# Tuning a nanobody against an HTH cro/C1-type domain-containing protein

The starting design is a 126-residue nanobody that rests all three CDR loops on a mostly helical patch of its target, an HTH cro/C1-type domain-containing protein.

Target sequence: MPDAEKELETVTSEIEAGIKAALVKHNISQAELSYLINENRPQITQAIKGYPGKRFVLIRKKIYQELNMN

Starting nanobody: QVQLVESGGGLVQPGGSLRLSCAASGSTDDFFLRGWYRQAPGKQRELVAHISRAGTADYADSVKGRFTISRDNAKNTVYLQMNSLKPEDTAVYYCNEGRLSPTDDSGGITIIIDSWGQGTQVTVSS

Predicted complex (target, then binder):
């Protein structure tokens, strides 16, 4: 039980850190990312934070493709 | 050094179709948008369409519903399908790669185009 919660927190933190690092590397704002992947900013913020669900998985896939993270 | 090669232009009757191709070679890591512009004699070069890596496309009003931009990331190639062609579509068509200019988080997108292809002529005869 506690180990599964620690792993979840680690994975979501790694998701956020990875995407933010890629945004810095490419000098891309979240506003620019919103345009490039056609998603609104609140949903991008939630996707970056590792929110669960099919919608946010699909948004993260677009982010990964756009930022060449695959 | 990016090289861009356009192909697929030609002479076509009104109502006809053409498909343009733009193959790119070189680094594309900093280029987020691929696009088509056109320039008719005596006119300024104007945007026709552009597309992001994730497949988000945007079109000039004059071509919406008639033209479709697409990309094949494995081949590093962008296509412009042009249907229902009109004499007003006669121009030299140029492809490009665009990078984003640094902006603050206040919004807005600024696209910097560092290189153009040589162009391909599209002529729609009346």
């Amino acid at each position: 039980m506690p180990d599964a919660e620690k792993e979840l927190e680690t994975v979501t933190s790694e998701i956020e850190a990875g995407i933010k690092a890629a945004l810095v590397k490419h000098n891309i704002s979240q506003a620019e990312l919103s345009y490039l992947i056609n998603e609104n900013r609140p949903q991008i913020t939630q996707a970056i934070k590792g929110y669960p669900g099919k919608r946010f998985v699909l948004i993260r896939k677009k982010i990964y493709q756009e930022l060449n993270m695959n | 050094q990016v090289q861009l090669v356009e192909s697929g232009g030609g002479l076509v009757q009104p109502g006809g179709s053409l498909r343009l191709s733009c193959a790119a070679s070189g680094s594309t890591d900093d280029f987020f948008l691929r696009g088509w512009y056109r320039q008719a004699p005596g006119k300024q070069r104007e945007l026709v369409a552009h597309i992001s890596r994730a497949g988000t496309a945007d079109y000039a009003d004059s071509v919406k519903g008639r033209f479709t931009i697409s990309r094949d990331n494995a081949k590093n190639t962008v296509y412009l399908q042009m249907n229902s062609l009109k004499p007003e579509d006669t121009a030299v068509y140029y492809c490009n790669e665009g990078r984003l200019s640094p902006t603050d988080d206040s919004g807005g997108i600024t696209i910097i185009i560092d290189s153009w292809g040589q162009g391909t002529q599209v002529t729609v005869s009346s």

Residues are numbered sequentially along each chain, without an antibody scheme. In CDR1, F32 lies against target H26, I28, L36 and E66. CDR2 hydrogen-bonds to target Y35, L36 and E66, while L100 and I109 of CDR3 together cover target E32, Y35 and L36.

All structures and effects here come from computation rather than experiment. Each variant is compared with its parent, the best design so far.

## D30N and F32H

Does the nanobody bind better with D30N and F32H? Yes, it is predicted to. In CDR1, H32 keeps the phenylalanine's packing partners and adds hydrogen bonds to target H26 and E66, so a polar ring seems to suit this partly polar site. Position 30 goes from grazing target H26 to no lasting contact, and binder A54 gains packing against target K62. Neither mutation is tested alone, and both enter the new parent.

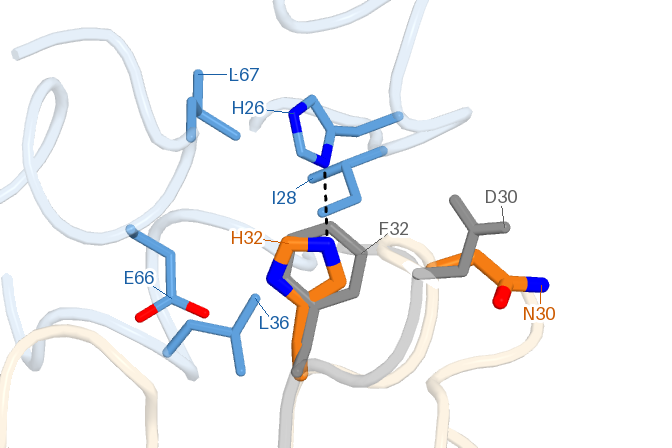
F32H and D30N with target H26, I28, L36 and E66, showing old side chains in gray, new ones in orange and target residues in blue. These views use one predicted model apiece and draw its polar contacts as dashes; a bond that most other predictions lack is treated as absent in the text.

## R53G

Could you tell me whether R53G improves affinity? No, predicted affinity drops. Glycine keeps this CDR2 position's backbone hydrogen bonds to target Q65 and E66 but loses the arginine's packing on E66. That glutamate also loses its packing with binder H32 and its hydrogen bond with binder S52. The arginine may help organize this area, and it stays.

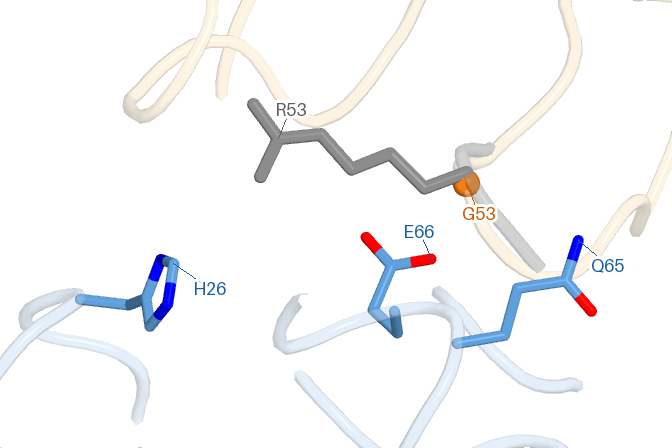
R53G with target H26, Q65 and E66.

## A54H and P102R

How do A54H and P102R affect the favourability of binding? It goes down sharply in the prediction. In the parent, A54 of CDR2 meets target K62 and hydrogen-bonds through its backbone to target E66, while P102 of CDR3 only brushes target E32. The variant cannot be placed reliably and is dropped. Histidine may crowd the alanine's site, but either mutation could be responsible.

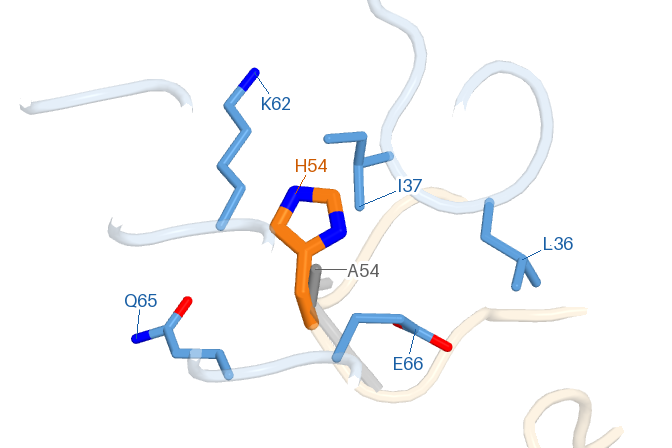
A54H with target I37, K62, Q65 and E66.

## H32N and A54H

Is binding better with H32N and A54H? No, it is predicted to be far worse, and the parent stands. No dependable arrangement emerges, so only the old contacts offer clues. Asparagine lacks the ring that binder H32 lays against target I28 and L36, and A54H again adds bulk near target K62.

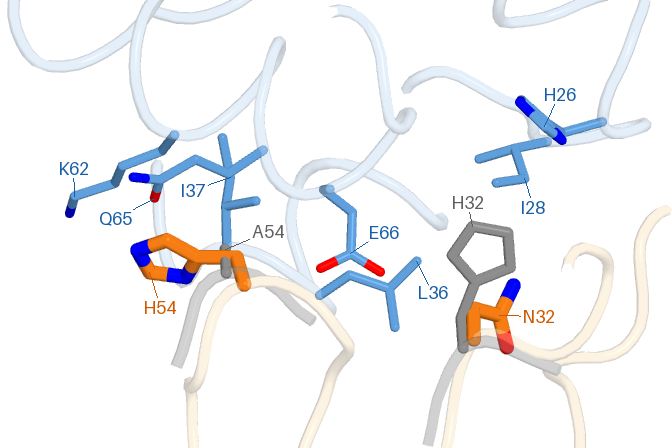
H32N and A54H with target H26, I28, L36, K62 and E66.

## D29L and S52I

Would you say D29L and S52I improve affinity? No, computed affinity drops steeply, and both are discarded. In the parent, D29 of CDR1 skims target H26, while S52 of CDR2 hydrogen-bonds to target E66 and the backbone of target L36. Isoleucine has no hydroxyl for those bonds, a plausible cause, though the variant's placement is too uncertain to confirm it.

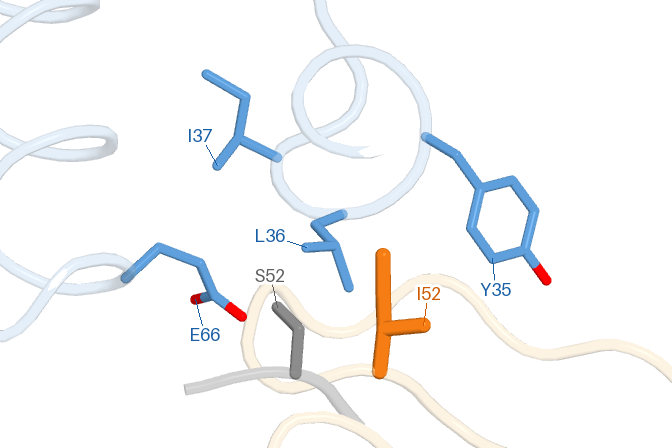
S52I with target Y35, L36, I37 and E66.

## S101R

How is the favourability of binding affected by S101R? It is essentially unaffected in the prediction. Serine and arginine alike make only glancing contact with target E32 from CDR3, so the added charge finds no firm partner here. Binder I109 also loses its packing on target Y35. The parent is kept.

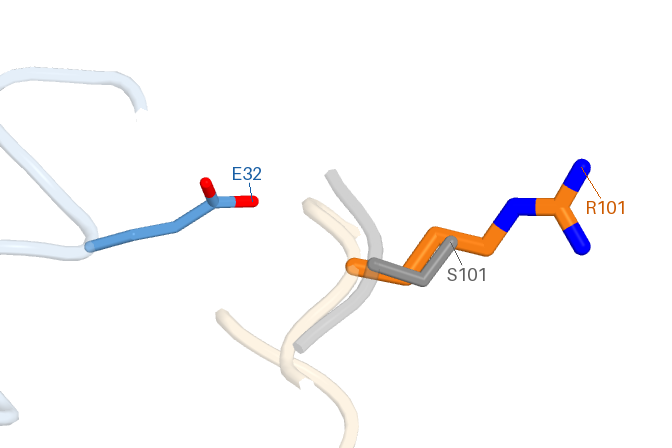
S101R with target E32.

## T56R and S101T

Does the nanobody bind better with T56R and S101T? No, modelled binding is about the same. In CDR2, T56 hydrogen-bonds to the target's L36 backbone and leans on its I37; arginine instead bonds to the target's Y35 backbone and lies along its Y35 and L36. Binder D58 gains a hydrogen bond to target Y35, but binder A54 leaves target K62. T101 still hardly reaches target E32. Gains and losses appear to cancel, and neither mutation is retained.

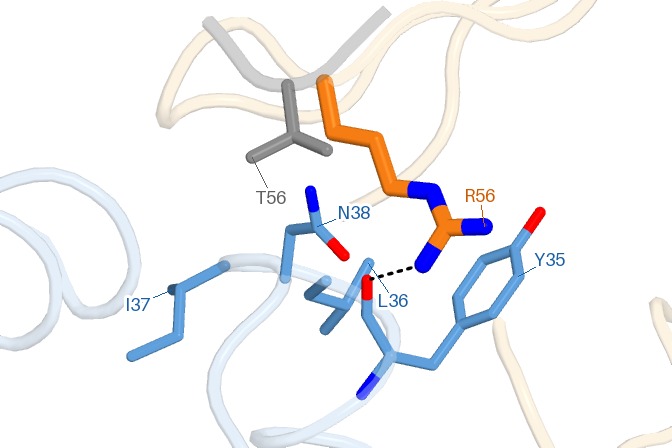
T56R with target Y35, L36, I37 and N38.

## I109L

Can you tell whether I109L improves affinity? No, predicted affinity is steady. In CDR3, leucine keeps the isoleucine's contact with target E32 but not with target Y35, and binder H32 loses its hydrogen bond to target H26. The contacts do not explain why these losses cost so little. I109 stays.

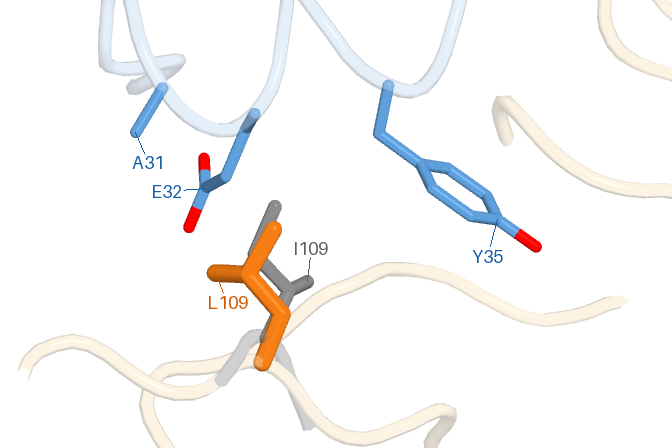
I109L with target A31, E32 and Y35.

## H32Y and S52T

What do H32Y and S52T do to the favourability of binding? It is predicted to fall a long way, with no trustworthy bound structure. In the parent, binder H32 and S52 both touch target L36 and hydrogen-bond to target E66. Both replacements remain polar but are larger, which suggests limited room. The pair is set aside.

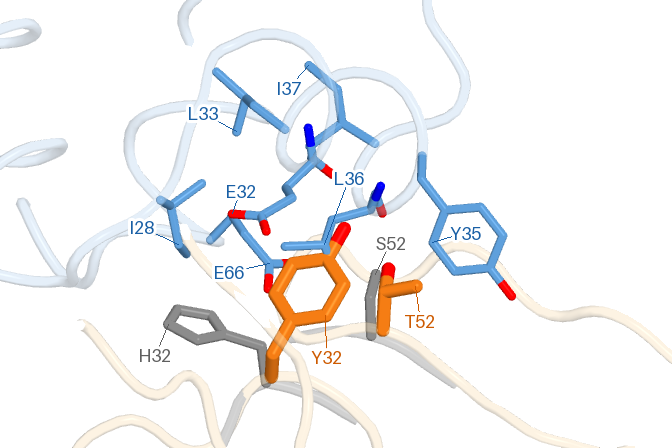
H32Y and S52T laid onto the parent's pose, with target I28, Y35, L36 and E66.

## H32P and R53H

Do H32P and R53H make a better binder? No, predicted binding is far worse, and the parent stands. Proline cannot supply the hydrogen bonds that binder H32 makes to target H26 and E66, and histidine may not match the packing of binder R53 on that glutamate. With the variant's position unresolved, both explanations remain inferences.

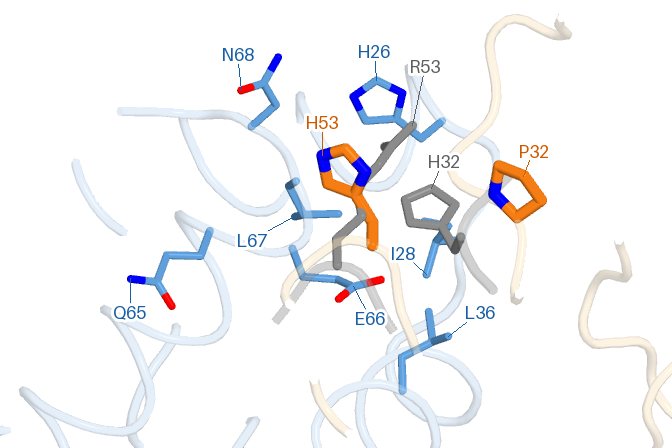
H32P and R53H with target H26, L36, Q65, E66 and N68.

## L100D

Could you say whether L100D improves affinity? No, computed affinity drops greatly, and no convincing complex forms. L100 of CDR3 rests against target E32, Y35 and L36. Aspartate would put a negative charge beside a glutamate and two largely nonpolar side chains, probably bringing repulsion and a cost for shedding water. It is not kept.

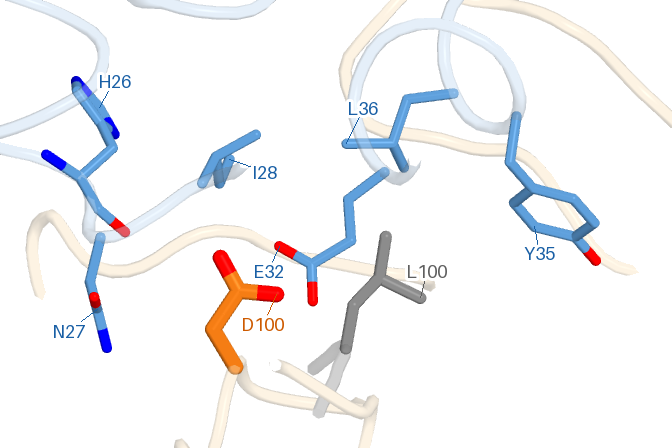
L100D laid onto the parent's pose, with target I28, E32, Y35 and L36.

## L100P

How does L100P affect the favourability of binding? It goes up in the prediction. Proline preserves the leucine's contacts with target E32, Y35 and L36, and binder P102 now settles against target E32. Its ring restricts the backbone and may hold CDR3 in a suitable shape. This variant becomes the parent.

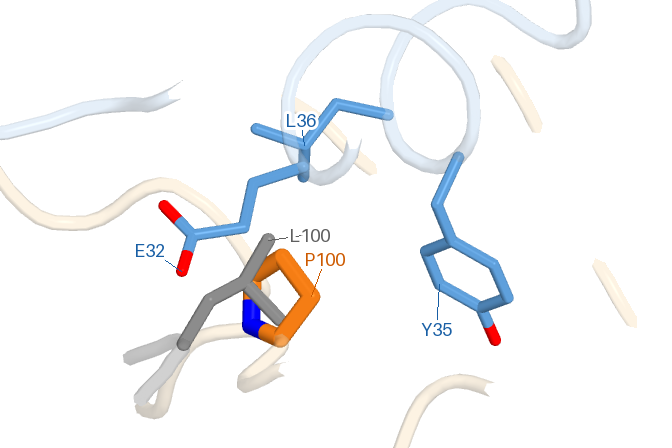
L100P with target E32, Y35 and L36.

## R34M and S101R

Does the nanobody bind better with R34M and S101R? Yes, predicted binding improves, and both are carried forward. Where S101 only grazes target E32, R101 forms a salt bridge with it. Position 34 in CDR1 has no stable target contact before or after. Target N68 trades its hydrogen bond with binder D29 for a hydrogen bond and packing with binder R53. Since S101R alone is neutral in the earlier parent, the bridge may depend on P100, M34 or both.

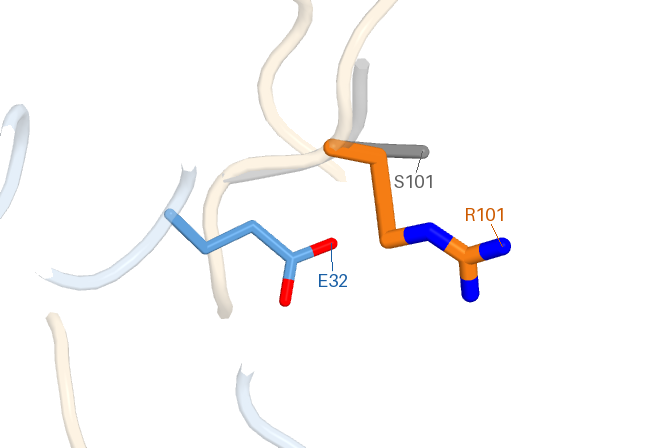
S101R with target E32.

## R53Y and D58A

Would you expect R53Y and D58A to improve affinity? No, modelled affinity drops heavily, so the parent remains. In CDR2, tyrosine holds on to target E66 but loses the arginine's bonds to target Q65 and N68, and binder A54 parts from target K62. Position 58 scarcely meets target Y35 either way, making R53Y the likelier cause, though it is not tested alone.

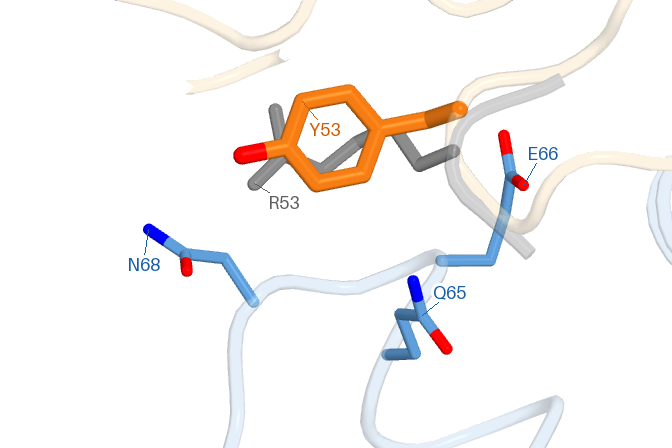
R53Y with target Q65, E66 and N68.

## D58L

How does the favourability of binding respond to D58L? It is predicted to stay about level. Aspartate and leucine both sit at the fringe of target Y35, so charge at this CDR2 position seems to matter little. D58 is retained.

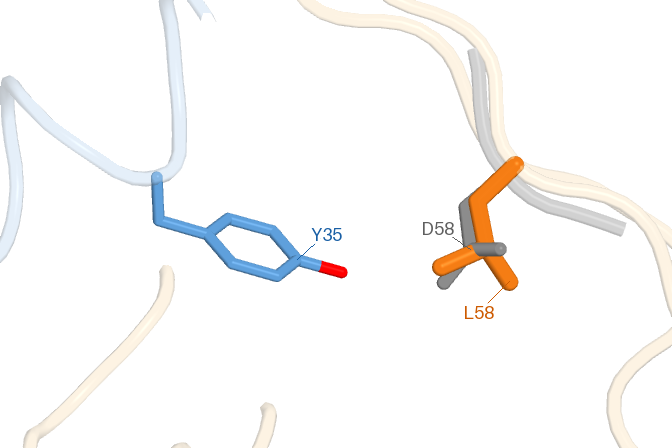
D58L with target Y35.

## D58R and P100G

Is the target bound better with D58R and P100G? No, computed binding is about the same. Unlike the aspartate, R58 lies against target Y35 and hydrogen-bonds to its backbone. G100 exchanges the proline's packing for a backbone hydrogen bond to target E32. Packing is also lost between binder R53 and target N68, and between binder P102 and target E32. The new contacts may offset these losses, and the parent is kept.

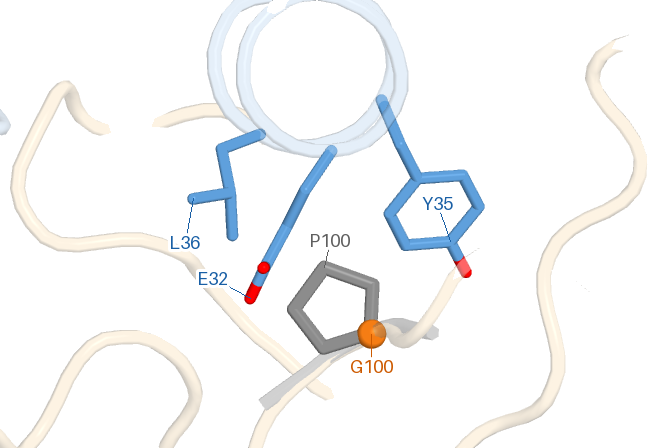
P100G with target E32, Y35 and L36.

## The best design

The best design carries D30N, F32H, R34M, L100P and S101R. It is predicted to bind far better than the start, with a confidently modelled interface in which binder N30 now hydrogen-bonds to target H26.

Its sequence: QVQLVESGGGLVQPGGSLRLSCAASGSTDNFHLMGWYRQAPGKQRELVAHISRAGTADYADSVKGRFTISRDNAKNTVYLQMNSLKPEDTAVYYCNEGRPRPTDDSGGITIIIDSWGQGTQVTVSS

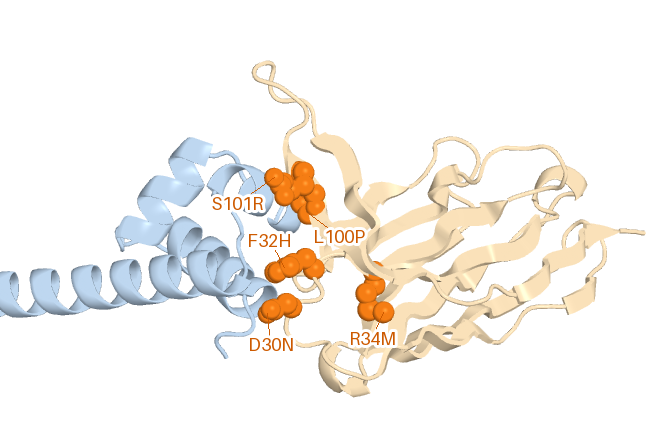
The final complex, with the target pale blue, the binder pale orange and side chains that differ from the start as orange spheres.

## What this target wants

The predictions favor compact hydrogen-bonding side chains around target L36 and E66: histidine at binder position 32 and serine at 52. Beside them, they favor arginine at 53, reaching target Q65, E66 and N68, and a small alanine at 54 against target K62. In CDR3 they favor proline at 100 over target E32, Y35 and L36 and, alongside P100 and M34, arginine at 101 to pair with target E32. Binder H50 hydrogen-bonds to target Y35, with the nonpolar binder residues L33, I109 and I111 around it.

Binder positions 56, 58 and 109 appear to tolerate some change without gain. The predictions argue against aspartate at 100 and against giving up R53. They also disfavor extra bulk at 52 or 54 and asparagine, tyrosine or proline at 32, although that evidence comes only from paired mutations.